# Fitting a helical minibinder to a Stomatobaculum protein

The surface this binder covers is mostly helical: a patch of leucines and other nonpolar side chains, bordered by polar and charged ones. It belongs to a transposon-transfer assisting family protein from Stomatobaculum.

The target sequence, which may be one domain of the protein: MVFTKDEKTLLILYGEKNRSGTLKNLFLMRGQLQTDEKALSALTDAVIRKLGGMTDAEFDGLNLLDAVRSSNAGT

The starting binder, 73 residues long: MEAVIQLMRRIIRVLRAGGASLETLTAVLVFLEEIHRDVTPEERRKSREAAEELARVLAVKRKEALAAEAANN

Helix 1 of the binder sets L7 against the target's L10, L13 and L40, while helix 2 covers the target's T9, I12 and L13. All structures and binding effects here come from computation, not measurement. In each round, a script mutates the running best, which is replaced only when a variant ranks above it. Mutations always refer to the binder.

## The leucine patch and its neighbors

Is I11->T, in helix 1, beneficial, detrimental or neutral? Beneficial, by prediction. The isoleucine rests against the target's L13, which the smaller threonine only grazes. Meanwhile, the binder's E34 and I35 settle against target T9, and the backbone of binder R37 gains a hydrogen bond to target K5. Less bulk here may let helix 2 seat more closely. This variant becomes the running best.

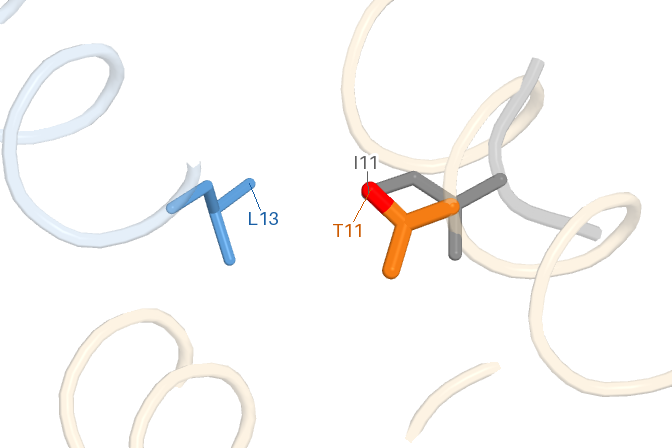
I11->T beside the target's L13, with the old side chain in gray, the new one in orange and target residues in blue. Each close-up shows one of several predicted models, with close polar atoms joined by dashes; only those that persist from model to model count as bonds in the text.

Does combining L7->F, E34->V and I35->W improve binding? No, predicted binding is far worse. In the running best, the binder's L7 sits in the leucine patch, its E34 lies against target T9 and I12, and its I35 also meets T9. The variant cannot be placed reliably on the target. The added rings may crowd the interface, but no single mutation can be blamed.

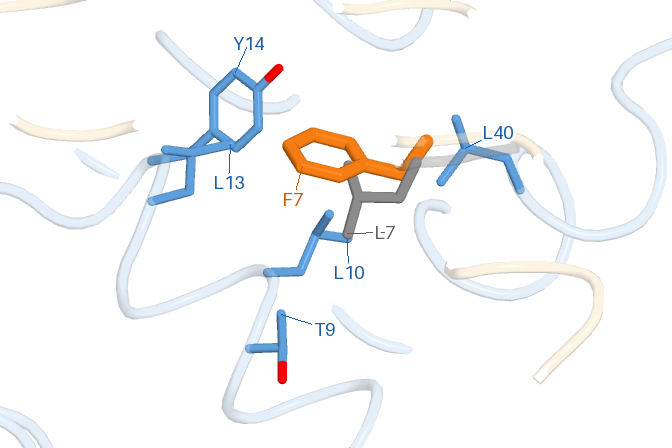
L7->F with the target's T9, L10, L13, Y14 and L40.

Is the variant with L7->W, E34->W and V39->G an upgrade or a downgrade? A large predicted downgrade. Tryptophans replace packing residues on helices 1 and 2, and a flexible glycine replaces a loop valine that only brushes target K5. No trustworthy bound structure emerges, so excess bulk is again only a guess.

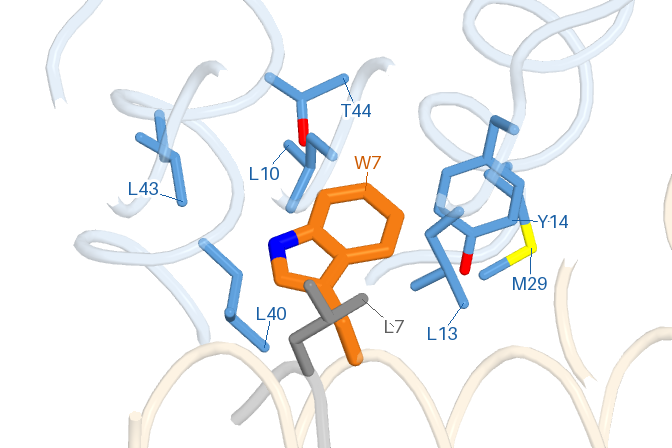
L7->W among target residues including L10, L13, Y14 and L40.

Where does the variant with Q6->H, E23->T and R37->V land relative to the running best? Far below it in the predictions. Before the change, the binder's Q6 hydrogen-bonds to the target backbone at D36, A39 and L40, its R37 bonds through the main chain to target K5, and its E23 skims target N72. Afterward there is no dependable complex to inspect, and this round alone cannot separate the causes.

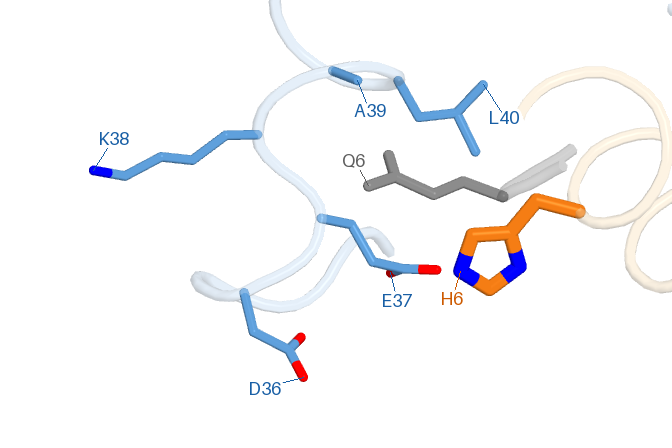
Q6->H beside the target stretch from D36 to L40.

Are Q6->E, P41->E and A50->P together beneficial, detrimental or neutral? Strongly detrimental, as modelled. Of these binder positions, only Q6 has steady target contacts, yet the variant finds no convincing way to dock. The other two lie in helix 3, where a proline at 50 could break the helix and do damage from a distance.

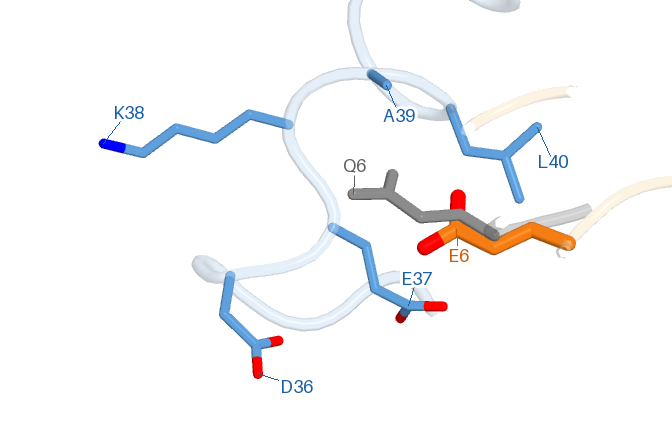
Q6->E with the target's D36, E37, K38, A39 and L40.

Do E2->S, L7->P and V28->A improve binding? No, they are expected to weaken it greatly. Each replaces a side chain that touches the target: position 2 at A39, position 7 at the leucine patch and position 28 at L13. The new binding arrangement is uncertain, but lost packing and a proline inside helix 1 are both plausible causes.

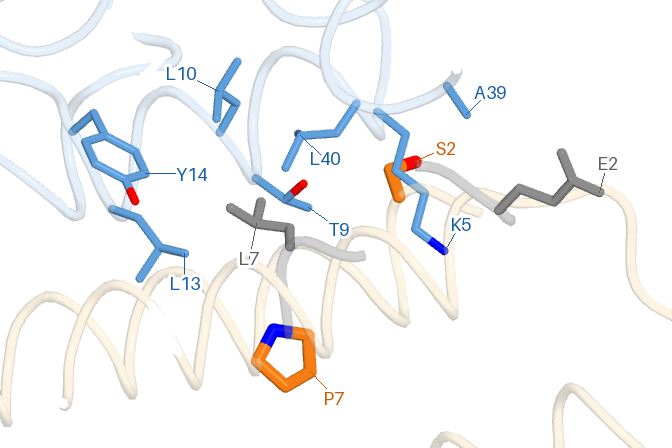
L7->P and E2->S overlaid on the earlier design's pose, near target residues including L10, L13, A39 and L40.

## The polar borders

Is V39->S an upgrade or a downgrade? Neither; the prediction is a sideways move. Both side chains make only glancing contact with target K5. That lysine trades a hydrogen bond with the binder's R37 backbone for one with its D38 backbone and gains a salt bridge to binder E43, while binder E34 leaves target T9. These shifts may cancel, and the running best keeps its valine.

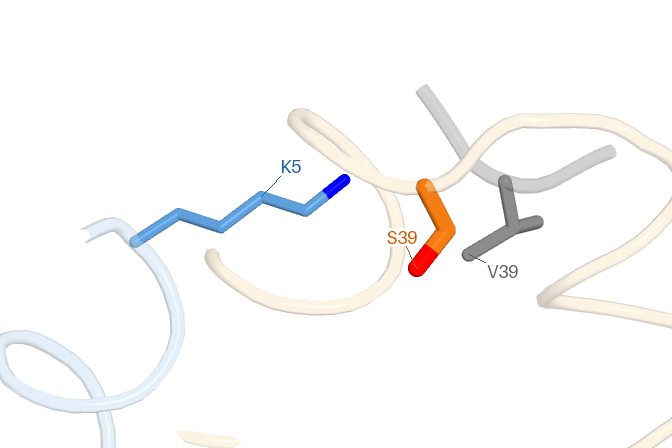
V39->S next to the target's K5.

Where do T26->H, E34->N, R37->D and D38->E leave the design? Far below the running best in predicted binding. All four are in helix 2, where E34 lies against target T9 and I12 and the R37 backbone bonds to target K5; the other two make little contact. Lost packing or added negative charge could matter, but without a reliable bound structure the cause stays open.

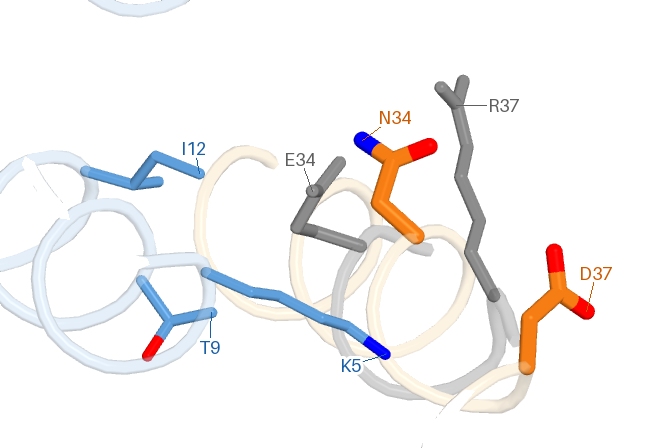
E34->N and R37->D overlaid on the earlier design's pose, with the target's K5, T9 and I12.

Is R10->I, in helix 1, beneficial, detrimental or neutral? The computed effect is severely detrimental. Arginine lies along the target's M29, Q32 and L33, hydrogen-bonds to the backbone of that glutamine and forms a salt bridge with target E37. Isoleucine keeps the packing but can make neither polar link. The binder shifts, and despite some new contacts elsewhere, its A3 and V4 come away from the target. Arginine's polar tip probably helps hold helix 1 in position.

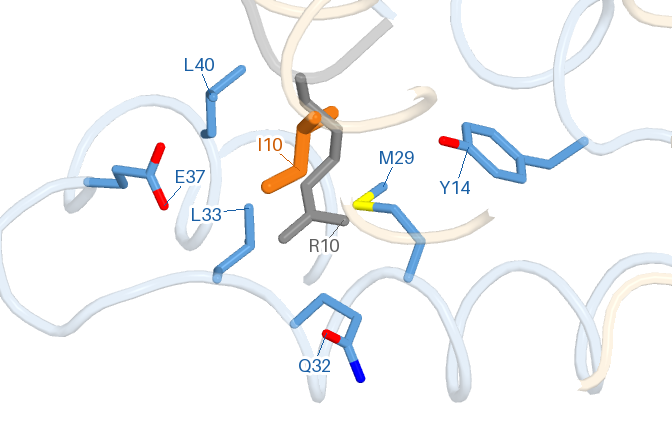
R10->I with the target's Y14, M29, Q32, L33, E37 and L40.

## Along helix 2

Does the set V30->L, F31->L and I35->V improve binding? No, it makes predicted binding worse. Binder position 30 moves from target I12 to target L65 and V68. The new L31 still meets target T9 and L13, but the binder's E34 and V35 no longer rest on T9. Thinner coverage of this target helix may explain the drop.

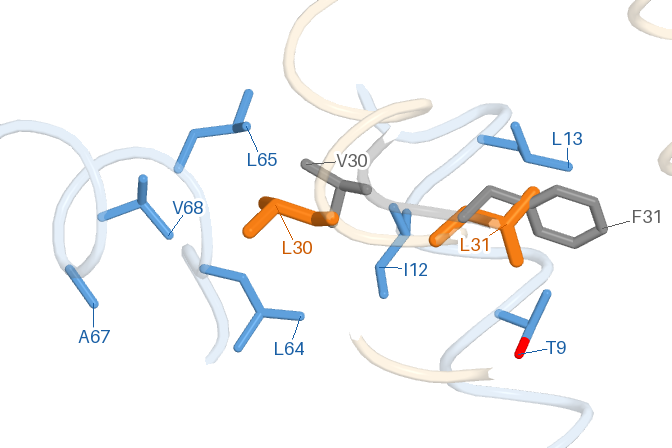
F31->L and V30->L with target residues including T9, I12, L13, L65 and V68.

Is R37->V on its own an upgrade or a downgrade? A steep downgrade, by prediction. The arginine's link to target K5 runs through its backbone, which valine also has, so the contacts do not explain why no credible complex forms. Valine's poorer fit to helices or the lost charge might be responsible. This mutation could be enough to account for the earlier result with Q6->H and E23->T.

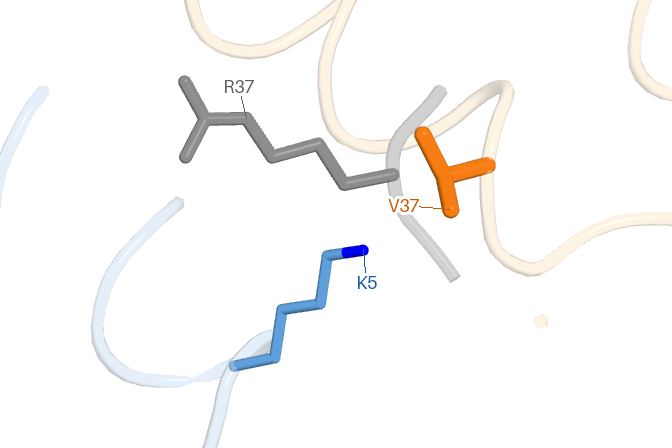
R37->V beside the target's K5.

Where does the variant with V14->R, G19->P and E23->D land? On par with the running best, as computed. The new arginine just reaches target L13 and Y14, the proline sits in a loop without lasting contact, and the shorter acid gives up a faint touch on target N72. Little changes at the interface, and the set is not carried forward.

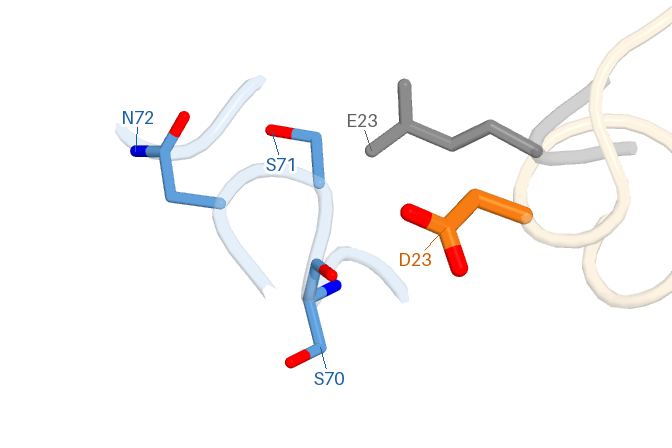
E23->D near the target's S70, S71 and N72.

Are G19->P, L29->R, I35->V and D38->T together beneficial, detrimental or neutral? They are predicted to be beneficial. Arginine at 29 touches and hydrogen-bonds to target T75, where leucine had no steady partner. Binder V35 stays on target T9, and the proline remains off the interface. Target K5 now bonds to the binder's T38 backbone in place of R37 and pairs with binder E43, although binder R10 loses its salt bridge to target E37. The credit belongs to the group, and all four join the running best.

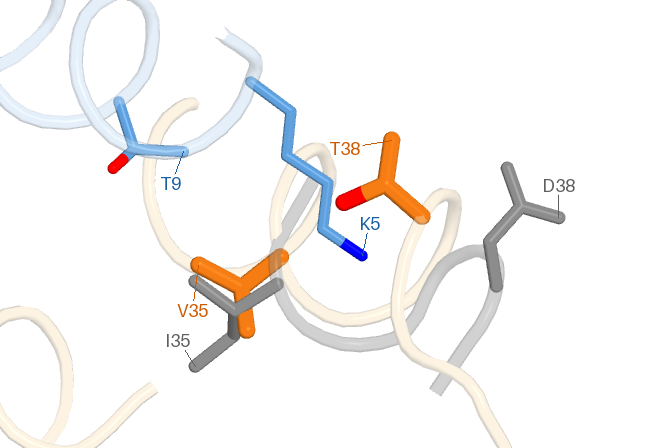
I35->V and D38->T with the target's K5 and T9.

Does T38->Q improve binding? No, it is roughly neutral in the model. Glutamine leans against target K5 instead of making the backbone hydrogen bond, and binder V30 loses touch with target V68. That particular bond appears dispensable, but with nothing gained, threonine stays.

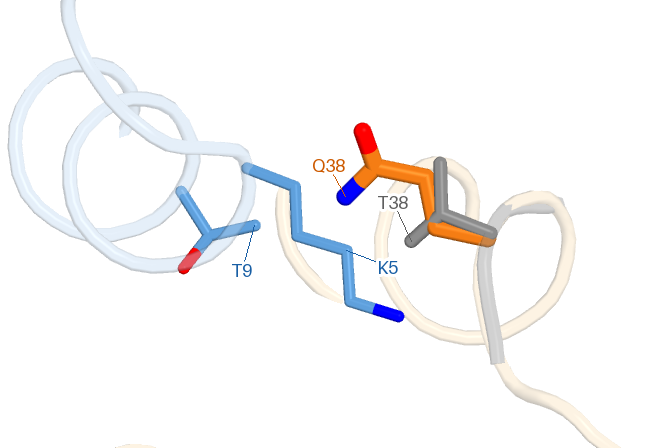
T38->Q beside the target's K5 and T9.

## Helix 1 and the edges of the site

Is L7->F alone an upgrade or a downgrade? A major downgrade in predicted binding. Phenylalanine touches target L10, L13 and L40, as leucine does, and adds target Y14. The contacts alone do not explain the loss, though a flat, rigid ring may suit this patch less well than a branched chain. Touching more residues need not mean fitting better.

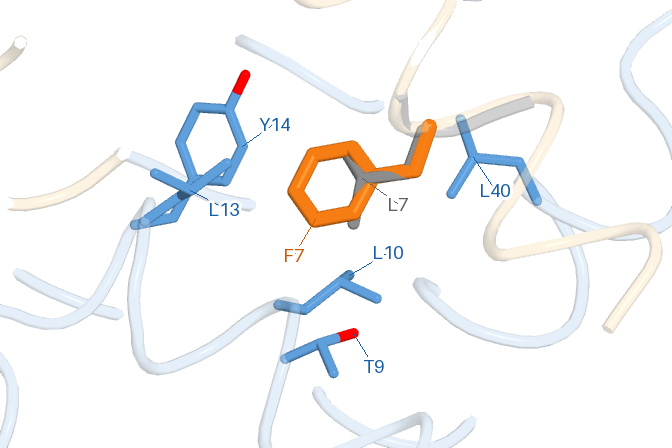
L7->F among the target's T9, L10, L13, Y14 and L40.

Where do Q6->F, A27->K, R29->H and E34->D put the design? Below the running best, by prediction. Phenylalanine still lies against target E37 and L40 but loses the hydrogen bonds to the target backbone, and histidine gives up target T75. Those losses may outweigh the gains: lysine bonds to the backbone of target G15 and pairs with target E16, while aspartate bonds to target T9.

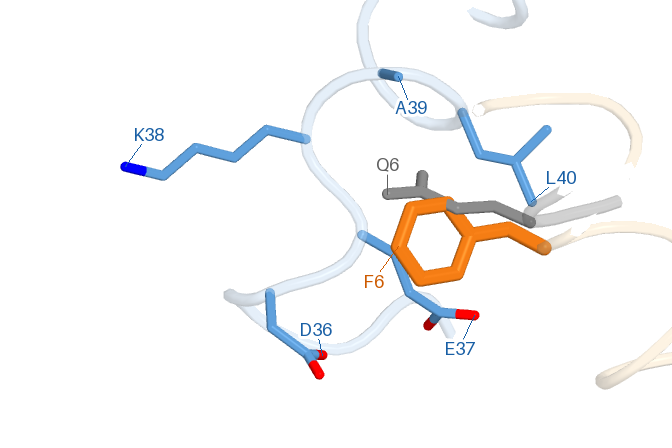
Q6->F against the target segment from D36 to L40.

Is the combination of Q6->E, A27->R and E49->D beneficial, detrimental or neutral? Neutral, as computed, so the running best stands. Glutamate keeps glutamine's contacts, including hydrogen bonds to the target backbone at A39 and L40. Arginine reaches the backbone of target I12 and G15, where alanine makes no such bonds, and position 49 stays clear of the target. Tolerance of Q6->E here suggests that A50->P or P41->E drove the earlier loss.

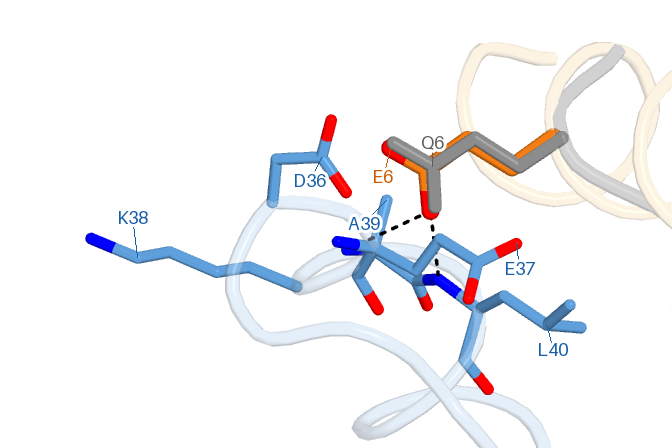
Q6->E alongside target residues D36 through L40.

Do E2->L, T26->H and V39->S improve binding? Yes, according to the prediction, and all three enter the running best. Leucine rests on target A39 as glutamate did, position 26 trades a light touch on target N72 for equally light ones on V68 and R69, and position 39 still only brushes target K5. Binder V30 loses its contact with target V68. A nonpolar partner may suit the target's alanine better, but the contacts offer no clear explanation.

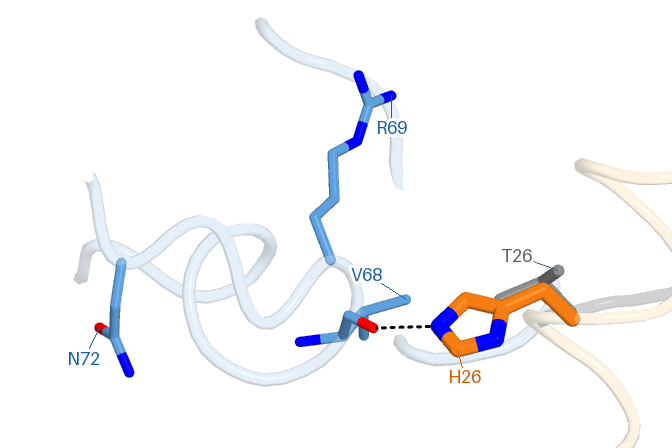
T26->H near the target's V68, R69 and N72.

Is the variant with M1->I, L7->A and E23->W an upgrade or a downgrade? A large downgrade is predicted. The binder's M1 and E23 only graze target D6 and R69, respectively, whereas its L7 fills the leucine patch. With no well-defined complex to examine, a gap left by alanine is the likeliest cause, though an unproven one.

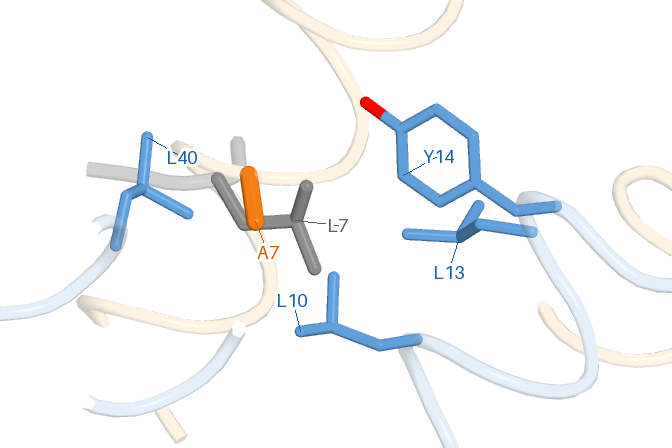
L7->A with the target's L10, L13, Y14 and L40.

## The whole interface

The best design overall carries E2->L, I11->T, G19->P, T26->H, L29->R, I35->V, D38->T and V39->S. It ranks far above the start in predicted binding, and its interface is modelled with confidence.

Its sequence: MLAVIQLMRRTIRVLRAGPASLETLHAVRVFLEEVHRTSTPEERRKSREAAEELARVLAVKRKEALAAEAANN

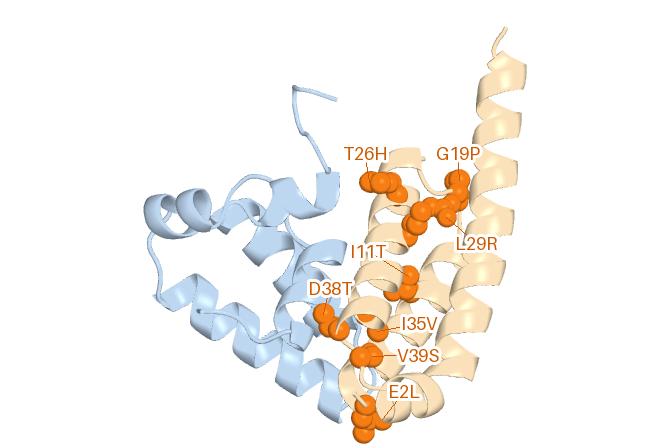
The final complex, with the target in pale blue, the binder in pale orange and side chains that differ from the start as orange spheres.

The predictions favor a binder with leucine at position 7, set against the target's L10, L13 and L40. Beside it, they favor arginine at 10, which in the final design lies on target M29, L33 and L40 and hydrogen-bonds to target Y14 and Q32, leaving binder R13 to pair with target E37. Position 6 suits glutamine or glutamate, either of which can bond to the target backbone, and position 11 does better with threonine than isoleucine.

On helix 2, the favored design covers the target's T9, I12 and L13 with its own V28, V30, F31, E34 and V35. It keeps arginine at 37 and holds target K5 through a backbone hydrogen bond and a salt bridge from binder E43, with room for variation at binder positions 38 and 39.

The clearest things to avoid are phenylalanine at 7, isoleucine at 10 and valine at 37, each predicted to be very costly alone. With less certainty, because they come with other mutations, the predictions also argue against other replacements for the leucine at 7, tryptophan at 34 or 35, and new prolines inside the helices.